The starting design is a nanobody against a Polyporaceae coenzyme Q-binding protein COQ10 START domain-containing protein. All structures and outcomes here are computed, and none has been tested experimentally.

Target: MSSNAKSNLPPPSRAGVVIFYVTSDIDAPIEKVWVALTDFEKYPEWTIFVSDKAKNKLEDQMPTKGKYVYEETHMPPTMDDTVQRGSTVEEIIHFDDVTHRLAWRGVWPSWFLQDERWQVLSTTEDGRTLYESREVFGGIGAYLIKWFYHSKLMECFVTNAEALKSRCERQ

Starting nanobody: QVQLVESGGGLVQAGGSLRLSCAASGIIFSINTMAWYRQDPGKQRALVARIFINDFAKYDDSVKGRFTISRDNAKNTVHLQMNSLKPEDTAVYYCNAQGPRGLWQYWGQGTQVTVSS

Structure prediction before any mutation:
Amino acid sequence: MSSNAKSNLPPPSRAGVVIFYVTSDIDAPIEKVWVALTDFEKYPEWTIFVSDKAKNKLEDQMPTKGKYVYEETHMPPTMDDTVQRGSTVEEIIHFDDVTHRLAWRGVWPSWFLQDERWQVLSTTEDGRTLYESREVFGGIGAYLIKWFYHSKLMECFVTNAEALKSRCERQ
Amino acid sequence: QVQLVESGGGLVQAGGSLRLSCAASGIIFSINTMAWYRQDPGKQRALVARIFINDFAKYDDSVKGRFTISRDNAKNTVHLQMNSLKPEDTAVYYCNAQGPRGLWQYWGQGTQVTVSS
């Protein structure tokens, strides 16, 4: 166990077929990490998960429940823009500056794929920030992910968590 | 067996219009993100337009305002309306279908669009 912080994740809304969970222990204040995590316009500077800001505008700047995130990512992860990207769309289902929780879900028909991702922060005992990312997949499509995509998608989540850490610790 | 069959390409003079169509079979159309790509000789395929399962459309900057992508889930078709065509729009255009996060991808065989000056 690398941290004594209690998890800030709520219980999953569904049991799911496959669960991805990654953490990062970040040497930066929680509010600095939260700003980095929630400033979707700057995602292309540090993460493989690129958001199209056209759908995240509330006064064009703020994520809120009910807005959409359009993500493009490389599998395997890379910042090389010449590598073909996978695209997805997600609906924000939770955003809370006080509890430092951000969550979204896919818009797929529920018979096919139910995906729900939570990204949360908490303060460790030594004043560092614990980042937790959990994505739960259910439905028939989740078995395709489990059998054919698990390693690649886990690599993307790990890379994203490490990129957030590097971004926040550099300044 | 998945098939994506493009049609509607051809020769047109600059300023003209073409409507590309892509008929899909062998997939569950409504769970696929659909797109049109173009390929210039010696280059990789480049995104022209994408339409997501919630009908939001995204365009390359060079075609915004001139091209419109649309989908018809009842007919399993995706279309690209190409207006105000320029010679630089000349390319082979490919239909693309994509699963969640690119879990699968399917390509058509392409249709030639040629815009003469």

Numbering is sequential along each chain, not an antibody scheme. The binder's CDR1 rests on the target loop carrying Pro109, Trp111 and Phe112. CDR2 covers target strand residues Tyr70 and Ser87 to Val89, while CDR3 reaches from target Trp108 to helical Leu144 and Tyr149. Each design edits the template, the best binder so far.

## Positions 54, 99 and 103

Problem: What do p.Asn54Asp, p.Gly99Ile and p.Leu103Ile do together?

Solution: The design is inferior by the score. In CDR2, Asp54 turns glancing contacts into a salt bridge with target Lys55 and a hydrogen bond to Tyr70. In CDR3, however, Ile99 finds no lasting partner, and Ile103 keeps target Tyr149 but loses Leu144. Lost hydrophobic packing may outweigh the polar gains.

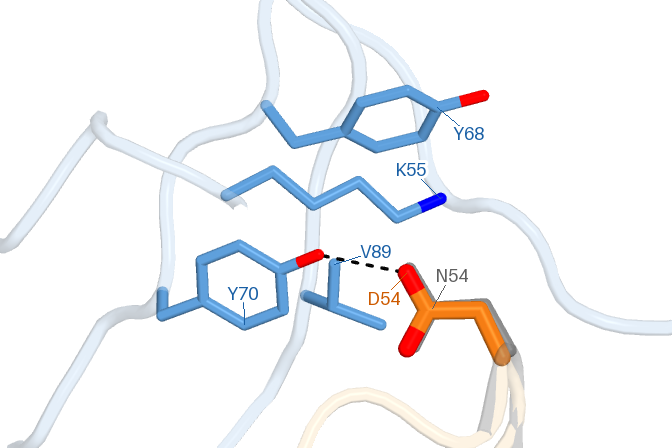
The p.Asn54Asp edit near target Lys55 and Tyr70, with the old side chain gray, the new orange and target residues blue. Each close-up shows one of several predicted models, with close polar atoms joined by dashes; the text follows the consensus of the predictions, so the two can differ.

## Position 53

Problem: How does p.Ile53Thr fare in CDR2?

Solution: By the score it is superior, and becomes the template. Ile53 packs against target Val107 and Trp108. Threonine keeps Trp108, adds Pro109 and hydrogen-bonds to the Val107 backbone. Its small, partly polar side chain seems to suit a loop offering both rings and free backbone groups.

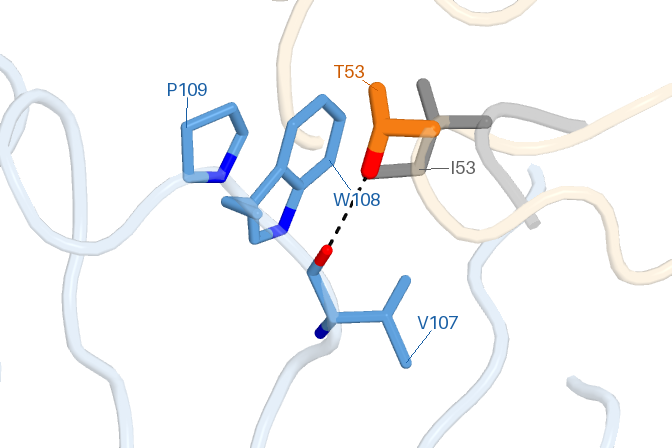
The p.Ile53Thr edit beside target Val107, Trp108 and Pro109.

## Positions 100 to 102

Problem: What follows from p.Pro100Asn, p.Arg101Thr and p.Gly102Pro?

Solution: The result is far inferior by the score, with no reliable placement on the target. In the template, Pro100 nestles against target Trp108, Phe112 and Leu113, and Arg101 pairs with target Glu90 and Glu135. Replacing both while stiffening position 102 probably disrupts CDR3.

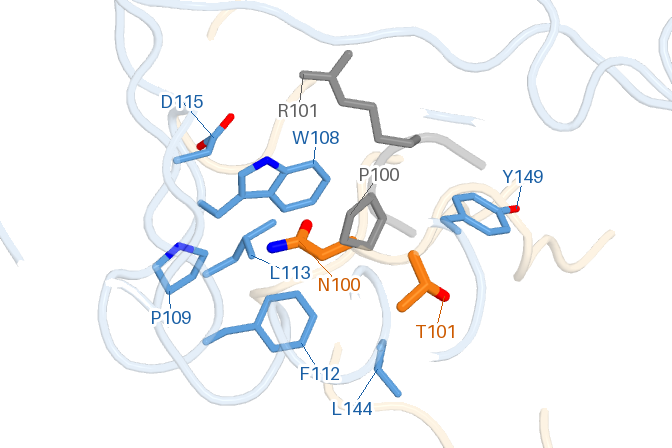
The p.Arg101Thr and p.Pro100Asn edits, laid onto the template's pose near target Trp108, Phe112 and Tyr149.

## Positions 54 and 56

Problem: How does CDR2 respond to p.Asn54Ser and p.Phe56Gly?

Solution: The score rates this design far inferior. Asn54 hydrogen-bonds to target Tyr68 and packs against Val107, whereas serine only grazes Val107. Glycine forfeits Phe56's packing on target Tyr68 and Val89, likely leaving that surface uncovered.

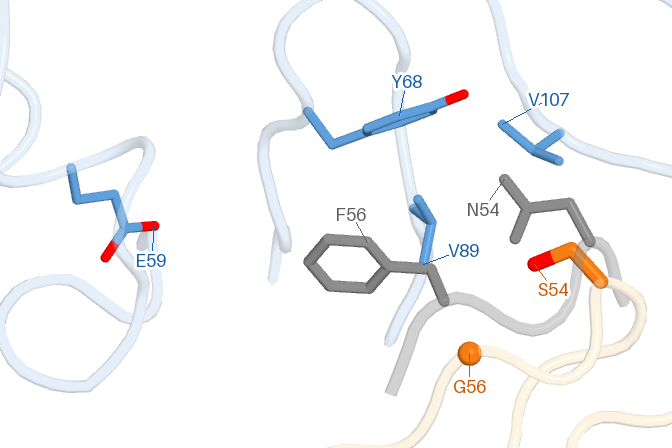
The p.Asn54Ser and p.Phe56Gly edits near target Tyr68, Val89 and Val107.

## Position 99

Problem: What does p.Gly99Gln do alone?

Solution: It is far inferior by the score, and the binding pose becomes uncertain. Gly99 only brushes target Trp108, so lost contacts explain little. CDR3 may need glycine's small size or backbone freedom here.

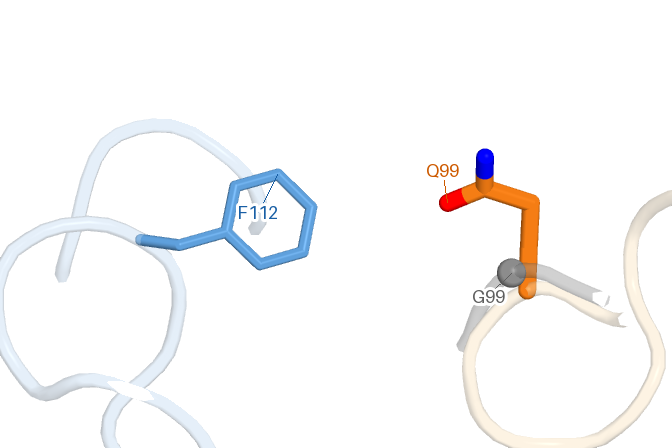
The p.Gly99Gln edit with target Phe112.

## Positions 28, 33 and 52

Problem: What comes of p.Ile28Leu, p.Thr33Pro and p.Phe52Tyr?

Solution: A far inferior design, by the score. Leu28 loosens the packing on target Trp111, but Pro33 gains packing on target Trp108, and Tyr52 keeps its strand partners while hydrogen-bonding to target Ser87. These contacts hardly explain the drop; proline may strain CDR1.

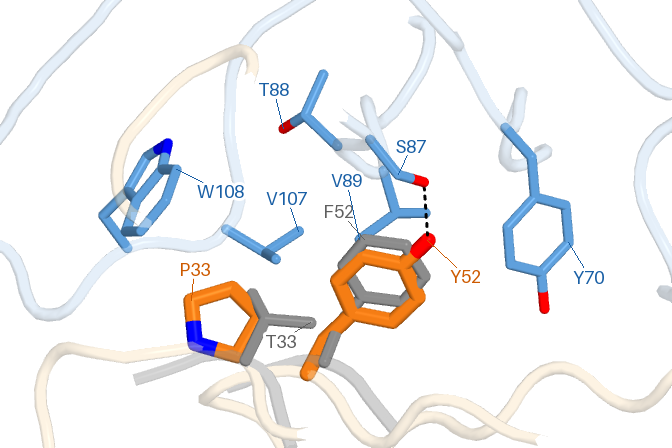
The p.Phe52Tyr and p.Thr33Pro edits near target Tyr70, Ser87 and Trp108.

## Positions 99 and 102

Problem: What happens with p.Gly99Pro and p.Gly102Ala?

Solution: The pair proves far inferior by the score, and no dependable pose emerges. Both glycines touch the target only lightly, Gly99 at Trp108 and Gly102 at Gly86 and Tyr149. Loop shape is the likelier problem, and changing position 99 could suffice.

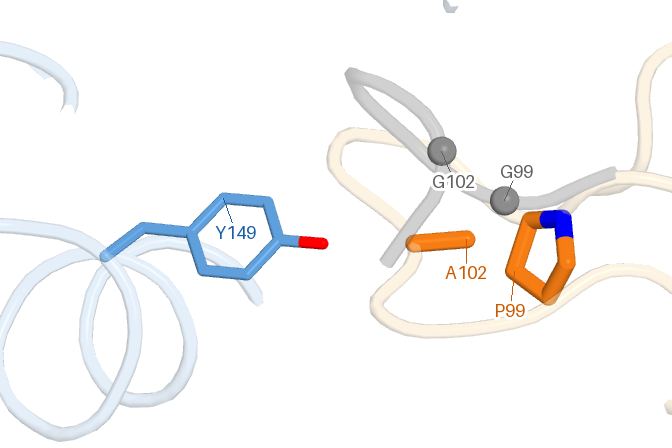
The p.Gly102Ala and p.Gly99Pro edits, laid onto the template's pose near target Tyr149.

## Positions 53, 100 and 103

Problem: How do p.Thr53Ile, p.Pro100Leu and p.Leu103Pro combine?

Solution: By the score the design is far inferior, and it cannot be placed confidently. It removes Thr53's hydrogen bond and replaces the residues packing on target Phe112 and Leu144. Since the starting design docks with Ile53, the CDR3 edits are the likelier cause.

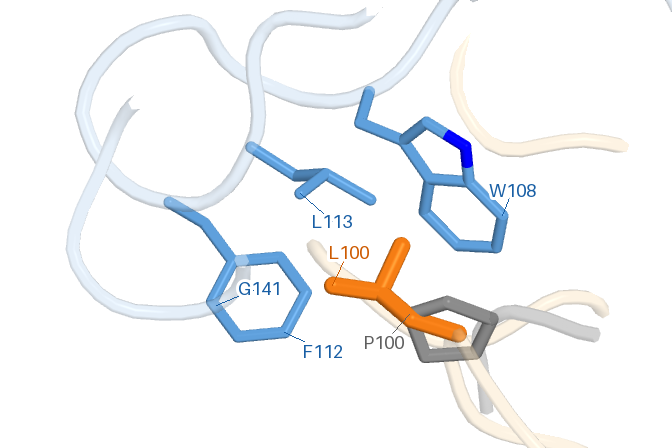
The p.Pro100Leu edit, laid onto the template's pose near target Trp108, Phe112 and Leu113.

## Positions 53 and 98

Problem: What is the effect of p.Thr53Tyr and p.Gln98Glu?

Solution: The design is about level by the score, so the template stays. Tyr53 retains only target Pro109, losing Trp108 and the Val107 bond. Glu98 keeps glutamine's bond to the target Ser87 backbone and adds one to its side chain. Gain and loss may cancel.

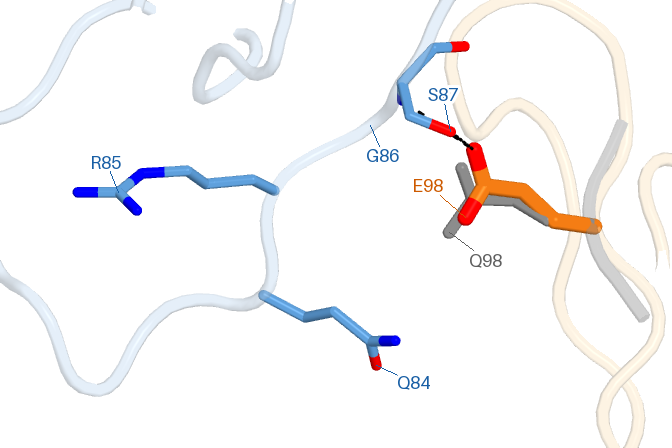
The p.Gln98Glu edit beside target Gln84 to Ser87.

## Positions 31 and 99

Problem: Where do p.Ile31Tyr and p.Gly99Lys lead?

Solution: They score as far inferior, without a trustworthy pose. Ile31 fits against target Pro109, Trp111 and Phe112, where tyrosine may be too bulky. Lysine also removes Gly99, so the blame cannot be divided.

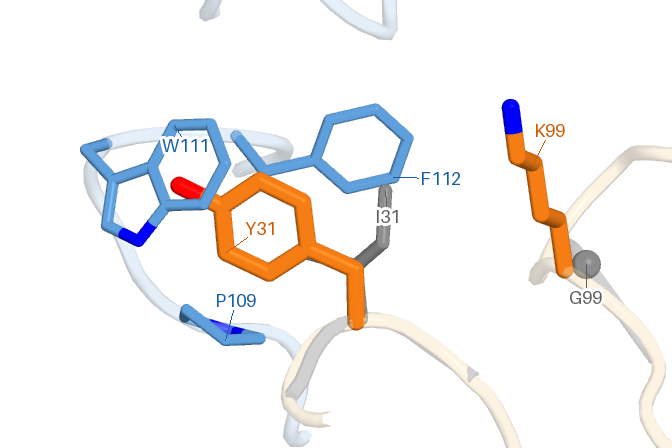
The p.Ile31Tyr and p.Gly99Lys edits, laid onto the template's pose near target Pro109, Trp111 and Phe112.

## Position 31

Problem: What does p.Ile31Leu change in CDR1?

Solution: Leucine is inferior by the score. It meets the same target residues as isoleucine, but the binder's Ile28 loses target Trp111. The position of the side-chain branch may determine how CDR1 seats.

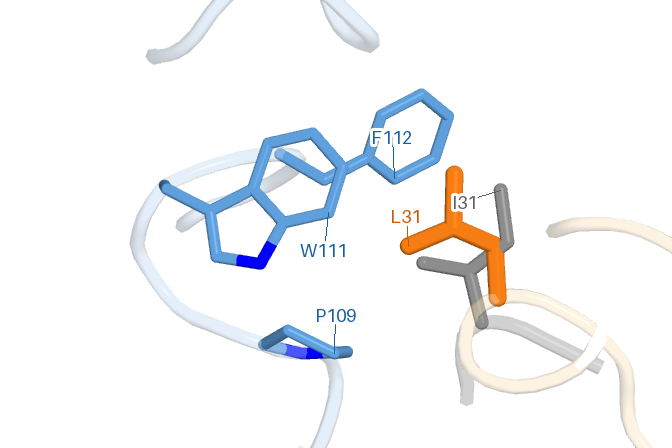
The p.Ile31Leu edit against target Pro109, Trp111 and Phe112.

## Position 58

Problem: How does p.Lys58Arg compare?

Solution: The score is essentially unchanged, and the edit is not kept. Both long, positively charged side chains lie against target Tyr70, apparently doing the same job in CDR2.

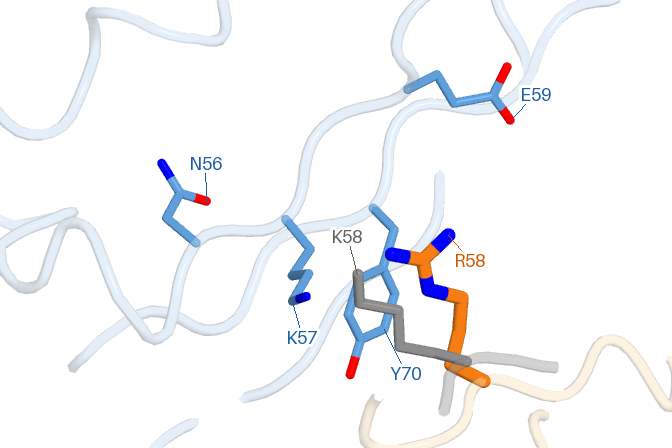
The p.Lys58Arg edit near target Glu59 and Tyr70.

## Positions 28, 31 and 102

Problem: What results from p.Ile28Val, p.Ile31Gly and p.Gly102Glu?

Solution: This design is far inferior by the score, its docking uncertain. Both isoleucines that cover target Trp111 shrink, and a charged side chain enters CDR3 near target Gly86 and Tyr149. Either change could unsettle the interface.

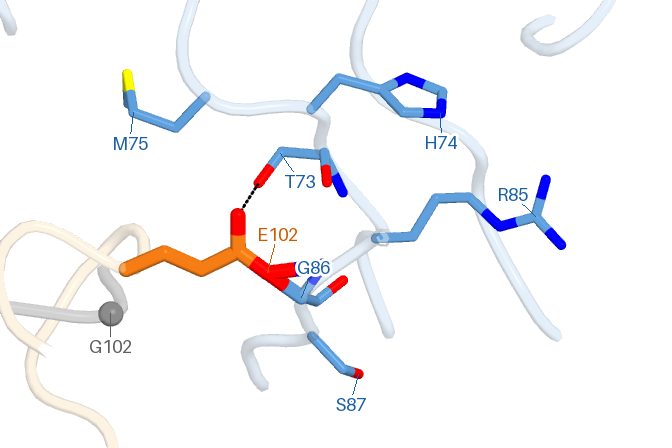
The p.Gly102Glu edit near target Met75, Gly86 and Ser87.

## Positions 56 and 101

Problem: What do p.Phe56Arg and p.Arg101Trp bring?

Solution: The score shows a near tie, leaving the template in place. Arg56 keeps target Tyr68, loses Val89 and bonds with Glu59 and Tyr70. Trp101 gives up arginine's salt bridges but packs against target Met75, Thr88, Leu113, Phe137 and Ile145, suggesting room for a ring.

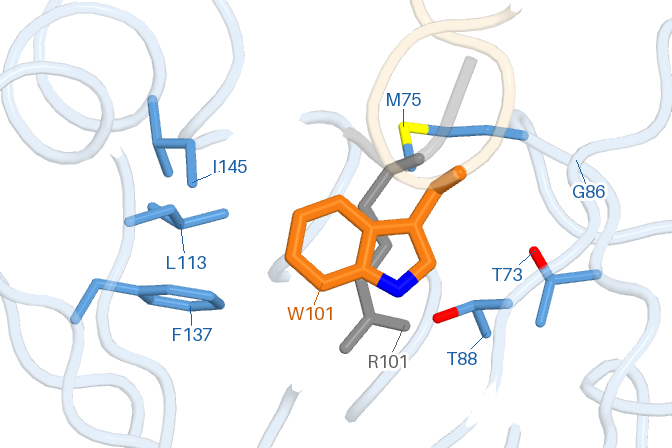
The p.Arg101Trp edit among target Met75, Leu113, Phe137 and Ile145.

## A ring at position 31

Problem: How does p.Ile31Phe fare?

Solution: Phenylalanine is far inferior by the score. It keeps target Trp111 and Phe112 but loses Pro109, while binder Ile28 slips off Trp111 and binder Phe56 off target Tyr68. The ring probably shifts the whole nanobody.

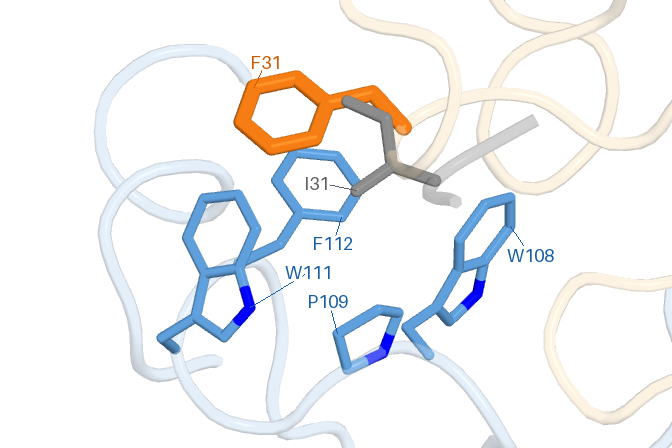
The p.Ile31Phe edit beside target Pro109, Trp111 and Phe112.

## Positions 30 and 101

Problem: What follows from p.Ser30Thr and p.Arg101Tyr?

Solution: Superior by the score, this design becomes the template. Thr30, like serine, only skims target Pro109 and Trp111. Tyr101 trades the salt bridges for packing on target Thr88, Phe137, Ile145, Tyr149 and Leu153, keeps Met75, and bonds to Tyr149 through its backbone. Filling this largely hydrophobic pocket plausibly helps, though neither edit is tested alone.

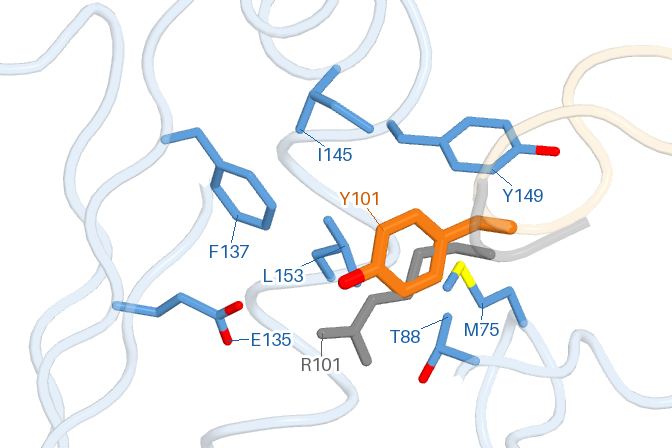
The p.Arg101Tyr edit among target Met75, Phe137, Ile145, Tyr149 and Leu153.

## Positions 30, 33 and 56

Problem: What do p.Thr30Val, p.Thr33Val and p.Phe56Ile do together?

Solution: The score ranks the design superior, and all three are kept. Val30 stays peripheral, Val33 packs against target Trp108 where threonine only grazed it, and Ile56 keeps target Tyr68 while exchanging Val89 for Tyr70. Branched aliphatic side chains may fit these rings well, but individual contributions are unknown.

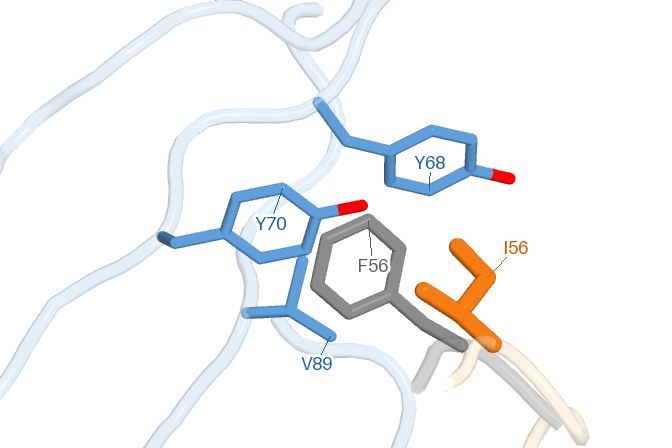
The p.Phe56Ile edit near target Tyr68, Tyr70 and Val89.

## What the target wants

The best design carries p.Ser30Val, p.Thr33Val, p.Ile53Thr, p.Phe56Ile and p.Arg101Tyr. It is far superior to the start by the score, with a confidently predicted interface.

Final nanobody: QVQLVESGGGLVQAGGSLRLSCAASGIIFVINVMAWYRQDPGKQRALVARIFTNDIAKYDDSVKGRFTISRDNAKNTVHLQMNSLKPEDTAVYYCNAQGPYGLWQYWGQGTQVTVSS

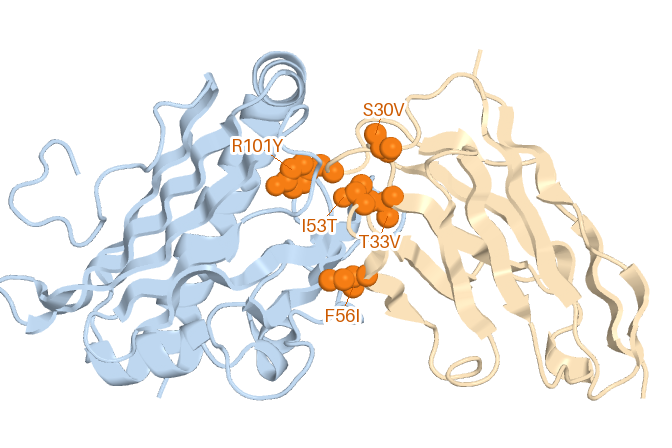
The final complex, with the target pale blue, the binder pale orange and side chains differing from the start as orange spheres.

The predictions favor compact hydrophobic side chains against the target's Trp108 to Leu113 loop: binder Ile28, Ile31, Val33 and Pro100, with Thr53 bonding to the nearby backbone. Binder Phe52 and Ile56 cover the target strands, Gln98 hydrogen-bonds to target Ser87, and aromatic Tyr101 and aliphatic Leu103 engage the helical side.

They disfavor replacing binder Gly99 or Ile31, where even leucine falls short. Designs that alter Pro100 or Gly102, or shrink positions 54 and 56, also fare poorly, although those edits appear only in combinations. Extra salt bridges alone do not guarantee better predicted binding.